The chemical problem here is how to cover a patch of aromatic side chains while accommodating the many carboxylates around it. The site is a mostly helical surface on a YozE SAM-like domain-containing protein from Metalysinibacillus, and the binder is a nanobody. All structures and binding outcomes below are computed rather than measured.

Target sequence: MNYTKYDYRFFAEVAEIIGKINGGNPKALMETSSFYEMYEEDINFVQHYPPAYWADFIIEECENSGCLART

Starting nanobody: QVQLQESGGGLVQAGGSLRLSCAASGSGFRMYTAGWYRQAPGKQRELVAHSLSPGRQPYADSVKGRFTISRDNAKNTVYLQMNSLKPEDTAVYYCNAKFVNSDGVRVRYWGQGTQVTVSS

Computed backbone of the complex, before any changes:
Amino acid sequence: MNYTKYDYRFFAEVAEIIGKINGGNPKALMETSSFYEMYEEDINFVQHYPPAYWADFIIEECENSGCLART
Amino acid sequence: QVQLQESGGGLVQAGGSLRLSCAASGSGFRMYTAGWYRQAPGKQRELVAHSLSPGRQPYADSVKGRFTISRDNAKNTVYLQMNSLKPEDTAVYYCNAKFVNSDGVRVRYWGQGTQVTVSS
Repeated sequence: MNYTKYDYRFFAEVAEIIGKINGGNPKALMETSSFYEMYEEDINFVQHYPPAYWADFIIEECENSGCLART
Repeated sequence: QVQLQESGGGLVQAGGSLRLSCAASGSGFRMYTAGWYRQAPGKQRELVAHSLSPGRQPYADSVKGRFTISRDNAKNTVYLQMNSLKPEDTAVYYCNAKFVNSDGVRVRYWGQGTQVTVSS
């Protein structure tokens, strides 16, 4: 997948916010969540919401699904 | 062993309303997120709305204020209420949902799709 520098900046902002909220492994949480799937499926849908929105989404989805424990 | 079945599509005049349903069949799995996608002929599939419990429900900008996603977890069913329909909403609508079982196995399934046609 070929991401632009804007995409990487968006990802980094999401990861930074996750780290501030719960201090876990933000990249692992993002990878196990639906975030990248949704991003790949519709960039405009995802980018319409700010990074903070997706940080909350990722944490909540992980809690609801019983996903990976934080390292 | 989960199947998703959409219903509620059809032909409607611009300005009208439709309610789509997507029911999961199967046992041993719990729905934890669901979404509606759409694809018009010759276009890429796009995300319309997504439902993550509780209270987090992102929408495509083009449908905000007109469409409402909702979920009944007891019935493993997701809904899309579509109001103020426009010809641009014409597409095949697909539901997609993620499930988890007691062993933590996570799976994702797609429905077969339901046609929505909005006449001008």

Numbering runs sequentially along each chain, not by an antibody scheme. In the starting model, CDR2 covers the aromatic patch: Pro58 lies against target Phe45, Tyr49, Tyr53 and Trp54, while binder His50, Leu52 and Arg56 meet target Phe57. CDR1 sits near target Asn64, and basic residues in CDR3 pair with target Glu37 and Glu41. Each round modifies the best design so far, the incumbent, and is compared with it.

In round 1, the computational screen predicts that P58G+R106L weakens binding greatly. Binder Pro58 normally fills the aromatic patch, and Arg106 in CDR3 rests on target Cys67. The variant cannot be placed reliably, so its contacts are unknown. Glycine removes the proline ring and frees the backbone, a plausible cost, but the two substitutions cannot be separated here.

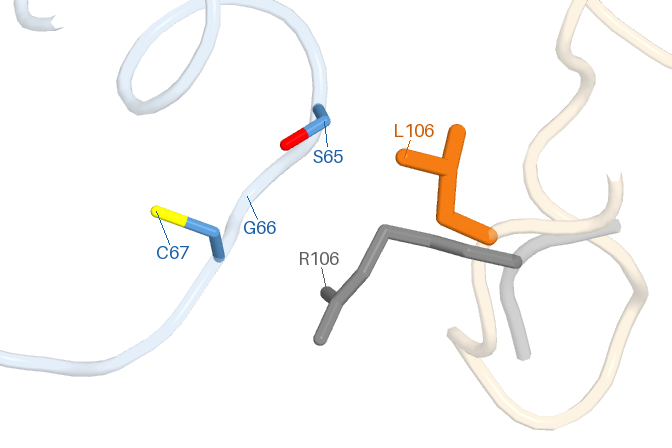
R106L, overlaid on the earlier design's pose, with the old side chain gray, the new one orange, and target Ser65, Gly66 and Cys67 blue. Only one of the repeated predictions is pictured each time, with dashes for its possible hydrogen bonds; only those that persist from model to model count as bonds in the text.

Round 2, S102E vs. the incumbent: predicted to be about equivalent. Neither serine nor glutamate at this CDR3 position keeps a steady contact with the target, so the added charge probably stays clear of the acidic surface. Binder Pro58 picks up target Phe57 without evident benefit, and the starting design stays.

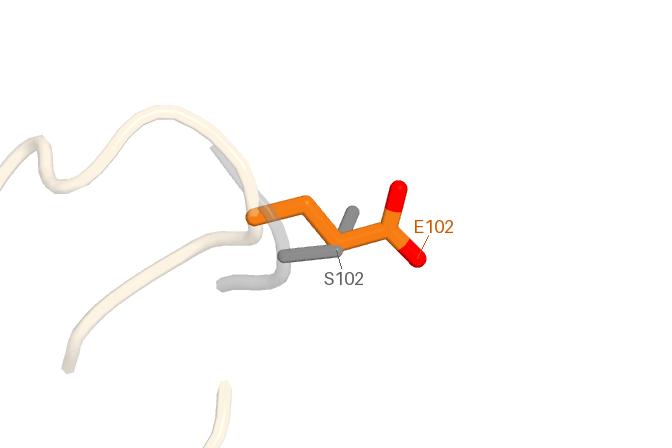
S102E, with no target residue near enough to draw.

Swap in Q57I for round 3 and the nanobody ends up a weaker binder in the model. Gln57 in CDR2 only grazes target Tyr53, and isoleucine merely brushes that ring and target Tyr49. Elsewhere, target Glu41 trades a hydrogen bond from binder Tyr37 for a salt bridge with binder Arg45. The extra hydrophobicity finds little to cover, though the contacts do not clearly explain the loss.

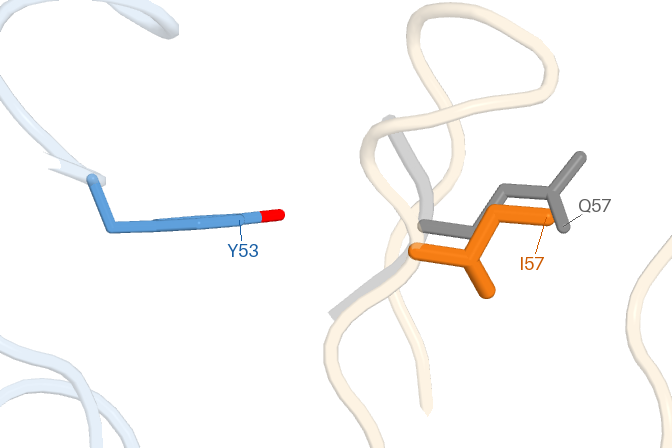
Q57I beside target Tyr53.

The R108K variant of round 4 is expected to bind more strongly than the incumbent. Arg108 in CDR3 bridges to both target Glu37 and Glu41, whereas lysine pairs with Glu37 alone and framework Arg45 takes over Glu41. Binder Tyr37 loses its hydrogen bond there, and binder Pro58 loses contact with target Trp54. Giving each carboxylate its own cation may help, although the Arg45 bridge also appears in round 3 and cannot be sufficient alone. R108K is carried forward.

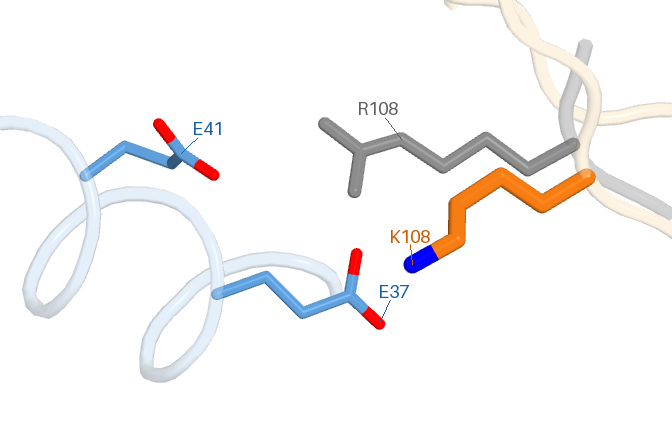
R108K with target Glu37 and Glu41.

In round 5, the screen predicts that P58I+Y59M weakens binding sharply. Within CDR2, isoleucine keeps proline's contacts with target Phe45, Tyr49 and Tyr53 and adds Trp54. Met59 retains the backbone hydrogen bond to target Tyr49. Since no contact disappears, the cost may lie in loop shape or rigidity, and either substitution could contribute.

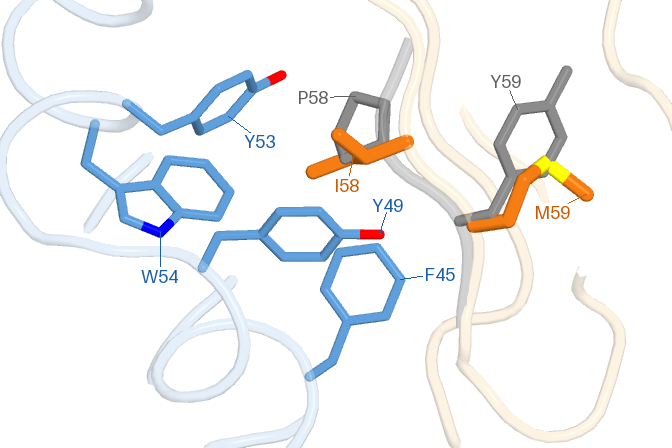
P58I+Y59M among target Phe45, Tyr49, Tyr53 and Trp54.

Round 6, Y59F+V100F vs. the incumbent: far weaker, by prediction. Binder position 59 loses its hydroxyl but keeps the backbone bond to target Tyr49. In CDR3, Phe100 presses against target Ser65, which valine hardly reaches. Binder Arg56 also gains a salt bridge to target Asp56, and binder Pro58 regains target Trp54. These apparent gains leave the result unexplained.

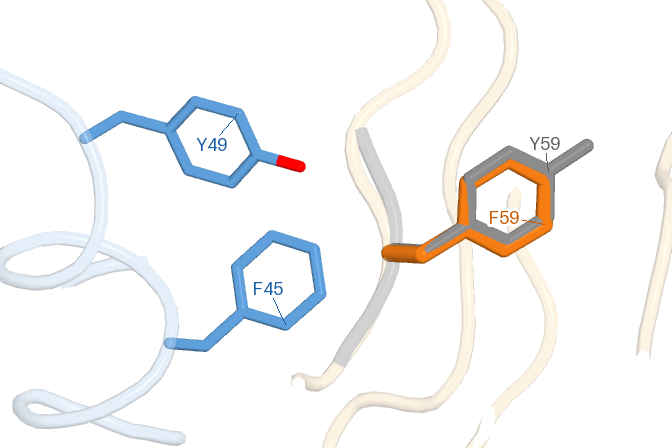
Y59F near target Phe45 and Tyr49.

Put in P58V for round 7 and the modelled binding ends up much weaker. Valine touches target Phe45, Tyr49 and Tyr53 just as proline does. However, framework Leu47 loses target Met38, and binder Leu52 loses a backbone hydrogen bond to target Asn64. This single substitution suggests that proline supplies more than a nonpolar surface: its ring restrains the backbone and may help position the surrounding residues.

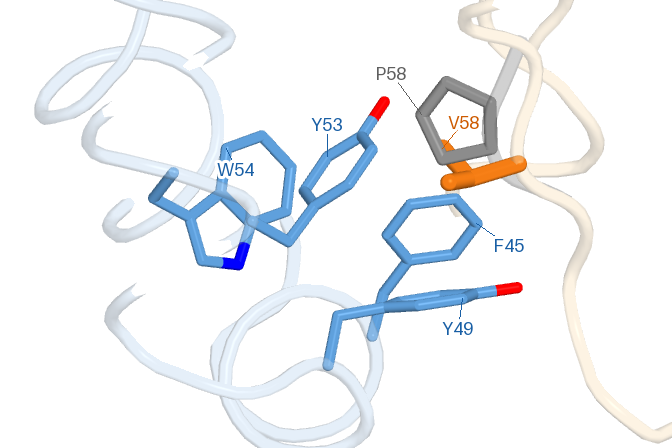
P58V with target Phe45, Tyr49, Tyr53 and Trp54.

Round 8's Y32F variant is expected to bind far more weakly than the incumbent. Both rings at this CDR1 position lie against target Glu61, Asn64 and Ser65, so the contacts offer no explanation. The only chemical difference is the hydroxyl. A reasonable inference is that these polar neighbours suit a ring bearing a polar group, even without an identified hydrogen bond.

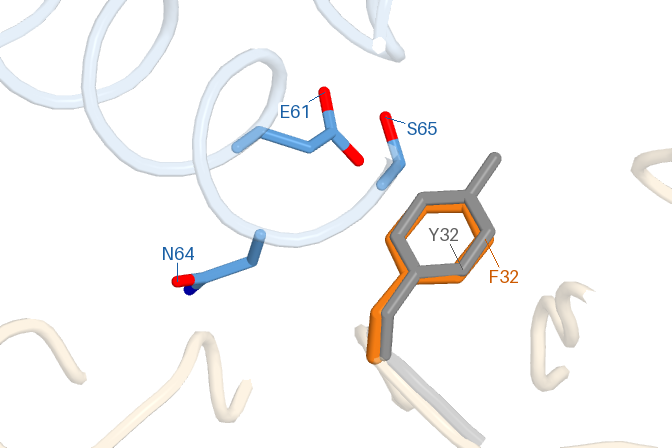
Y32F against target Glu61, Asn64 and Ser65.

For round 9, the screen predicts that R30Y+L52T weakens binding. Arg30 in CDR1 hydrogen-bonds to the backbone of target Asn64, which tyrosine only skims. The smaller Thr52 keeps target Phe57 and Glu61 and bonds to Asn64, but no longer covers Glu60. Binder Thr33 gains a bond to target Glu61, binder Ser53 switches from target Glu60 to Asn64, and binder Arg106 loses a bond to target Ser65. The new polar contacts apparently fail to repay the losses.

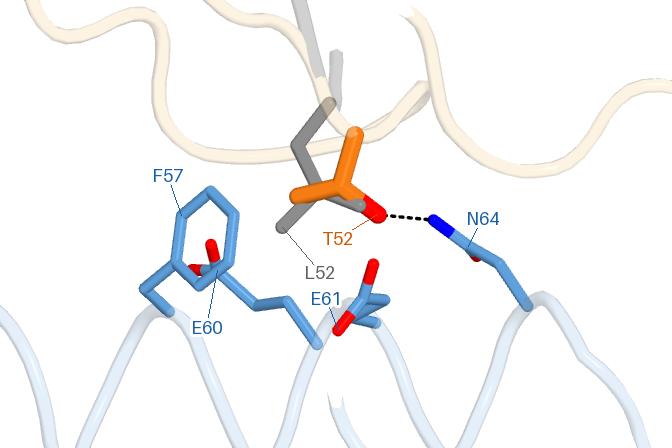
L52T with target Phe57, Glu60, Glu61 and Asn64.

Round 10, R30S+R56N vs. the incumbent: computed to be much weaker. Binder Ser30 has no lasting contact to replace the bond to target Asn64. Binder Arg56 stretches across target Tyr53, Asp56 and Phe57 and forms a salt bridge with Glu60. The shorter asparagine hydrogen-bonds to Tyr53 and Glu60 but lies against Tyr53 only. Lost reach at either position could account for the drop.

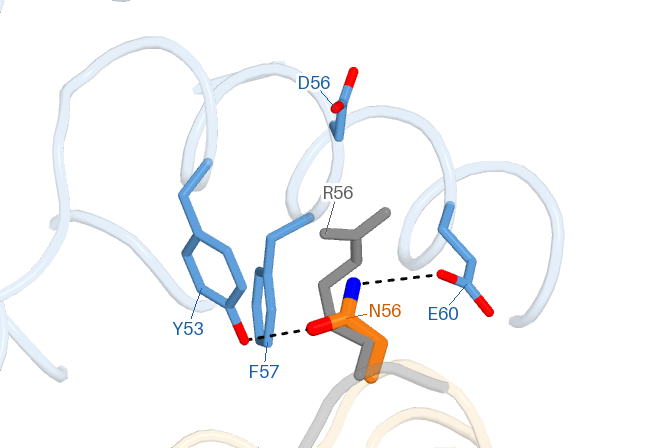
R56N beside target Tyr53, Asp56, Phe57 and Glu60.

Swap in Y32F+T33N for round 11 and the predicted binding falls steeply. Binder Phe32 again keeps tyrosine's neighbours, while Asn33 hydrogen-bonds to target Ser34 and Glu61, which threonine scarcely touches. Binder Arg56 gains a bridge to target Asp56, but binder His50 leaves target Phe57 and binder Leu52 loses its bond to target Asn64. Y32F is already costly alone, so the most we can say is that T33N does not rescue it.

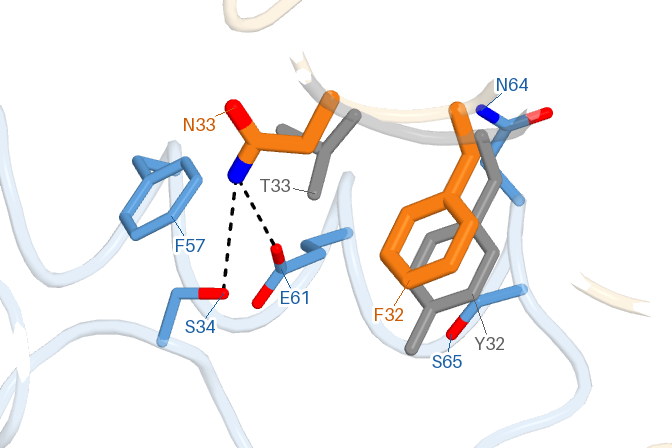
Y32F+T33N with target Ser34, Phe57, Glu61, Asn64 and Ser65.

The T33L+R56M variant of round 12 is expected to bind more strongly than the incumbent. Binder Leu33 exchanges threonine's marginal polar contacts for packing against target Phe57. Binder Met56 covers target Tyr53, Asp56 and Phe57 as arginine does, without the Glu60 salt bridge. Binder Leu47, Pro58 and Lys64 add contacts with target Glu41, Trp54 and Tyr49, respectively. Meanwhile binder His50 leaves Phe57, and binder Leu52 and Arg106 lose their hydrogen bonds. Surrounding the target's phenyl ring with flexible nonpolar chains plausibly outweighs those losses, though the credit belongs to the pair. Both substitutions join R108K in the incumbent.

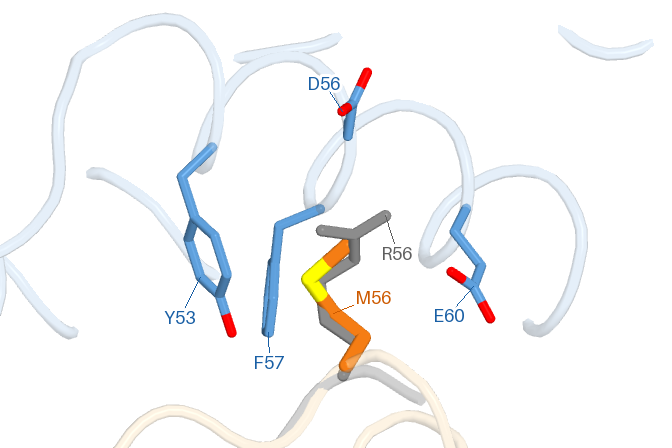
R56M beside target Tyr53, Asp56, Phe57 and Glu60.

In round 13, the screen predicts that Y32N+L52S weakens binding severely. Binder Asn32 leaves tyrosine's site for target Leu68, and binder Ser52 bonds to target Glu61 but gives up Phe57 and Glu60. The nanobody shifts, bringing its Ser53 and Pro54 against the target while its Arg30 and Lys98 lose hydrogen bonds. The two larger side chains probably help seat these loops.

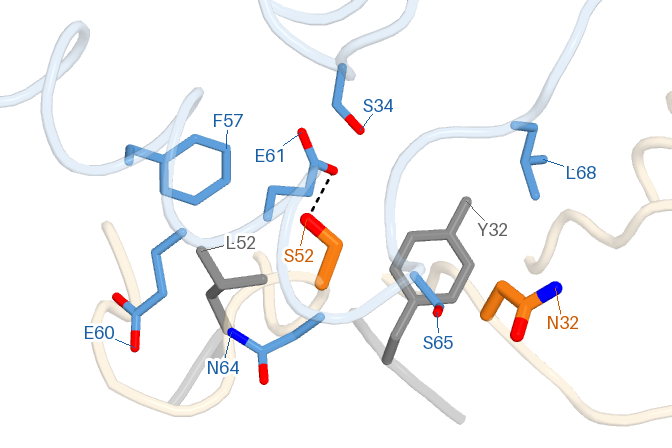
Y32N+L52S with target Ser34, Phe57, Glu60, Glu61, Asn64, Ser65 and Leu68.

Round 14, P58M vs. the incumbent: weaker in the prediction. Methionine reaches the same target rings as proline, now Phe45, Tyr49, Tyr53, Trp54 and Phe57. Yet framework Asp61 and Lys64 lose hydrogen bonds to target His48 and Tyr49, respectively, and framework Leu47 loses target Glu41. As with valine, the losses appear elsewhere, consistent with proline holding the local geometry.

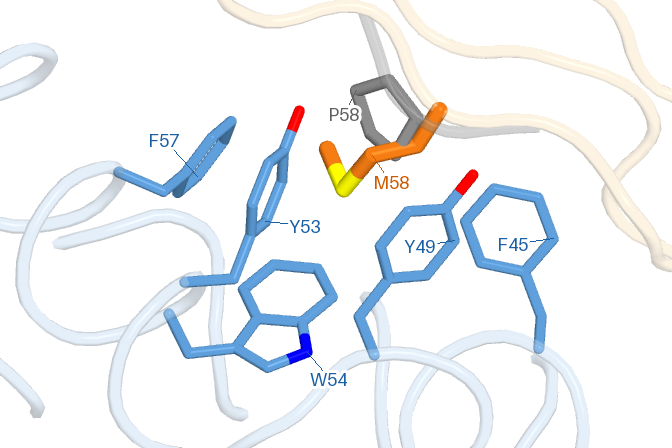
P58M among target Phe45, Tyr49, Tyr53, Trp54 and Phe57.

Bring in Y32F+Y59W for round 15 and the nanobody comes out a weaker binder by computation. Binder Phe32 keeps target Glu61 and Ser65 but loses Asn64. Binder Trp59 preserves the backbone bond to target Tyr49, while framework Lys64 loses its bonds to target His48 and Tyr49, and Leu47 again leaves target Glu41. The result fits the earlier Y32F penalty and leaves tryptophan's own effect unresolved.

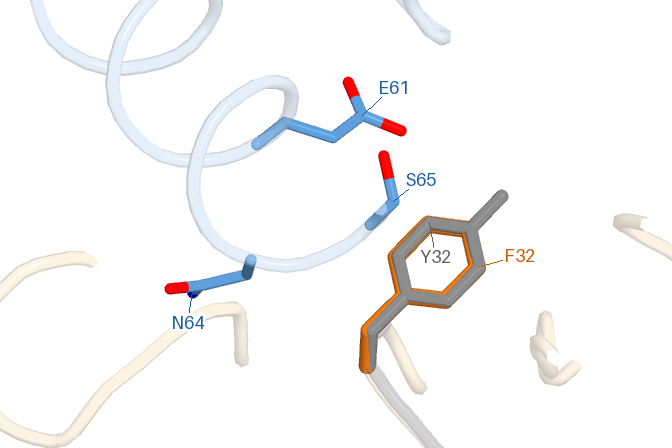
Y32F near target Glu61, Asn64 and Ser65.

Round 16's L52G+M56L variant is expected to bind more weakly than the incumbent. Without a side chain, binder Gly52 only grazes target Phe57 and abandons Glu60 and Glu61. Binder Leu56 keeps methionine's partners and adds target Glu60. Binder Leu33 reaches target Glu61, and binder Arg106 regains a hydrogen bond as Lys64 loses one. The gap at position 52 seems the likelier cause, but it is not tested alone.

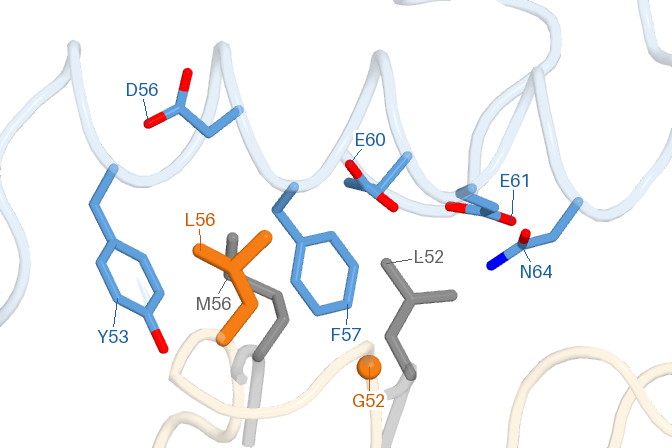
L52G+M56L with target Tyr53, Asp56, Phe57, Glu60, Glu61 and Asn64.

In round 17, the screen predicts that R30N+Y32W leaves binding about unchanged. Binder Asn30 loses arginine's bond to target Asn64 and finds no steady partner. Binder Trp32 covers target Glu61, Asn64 and Ser65 and adds a hydrogen bond to Glu61. Tryptophan, like tyrosine, combines a ring with a donor group, which may explain the tolerance, although a gain at one position could mask a loss at the other. The incumbent stays.

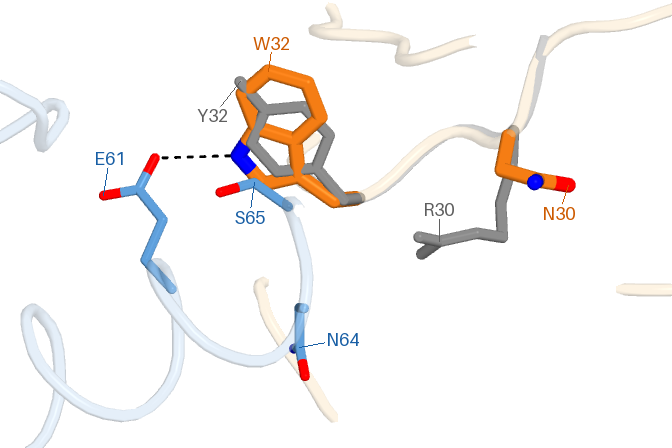
R30N+Y32W with target Glu61, Asn64 and Ser65.

The best design overall is T33L+R56M+R108K, which has a confidently modelled interface and is predicted to bind far better than the start.

Final sequence: QVQLQESGGGLVQAGGSLRLSCAASGSGFRMYLAGWYRQAPGKQRELVAHSLSPGMQPYADSVKGRFTISRDNAKNTVYLQMNSLKPEDTAVYYCNAKFVNSDGVRVKYWGQGTQVTVSS

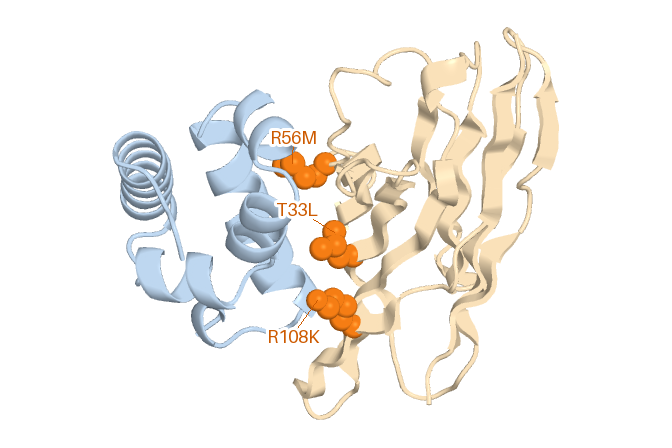
The final complex, with the target pale blue, the binder pale orange, and the side chains changed by T33L+R56M+R108K as orange spheres.

For this target, the predictions favor nonpolar cover over the aromatic patch, with polar partners around its edge. Keep binder Pro58 against target Phe45, Tyr49, Tyr53 and Trp54, since every variant replacing it fares worse, even when the same rings are touched. Around target Phe57, the favored binder set is Leu33, Leu52 and Met56, though the evidence for each comes from paired substitutions. Binder position 32 appears to need an aromatic ring with a hydrogen-bond donor, meaning tyrosine or possibly tryptophan.

At the edge, the favored design pairs binder Lys98 and Lys108 with target Glu37, and framework Arg45 with target Glu41. Framework Leu47 covers target Met38 and Phe45, while binder Asp61 and Lys64 hydrogen-bond around target His48 and Tyr49. Not every carboxylate needs a cation, as the improved design gives up the salt bridge to target Glu60.

The predictions argue against phenylalanine at binder position 32, isoleucine at 57 and small residues at 52. They also suggest caution at binder Tyr59, whose replacements all occur in losing pairs. Above all, avoid judging a substitution by its added contacts, because several variants gain them and are still predicted to bind much more weakly.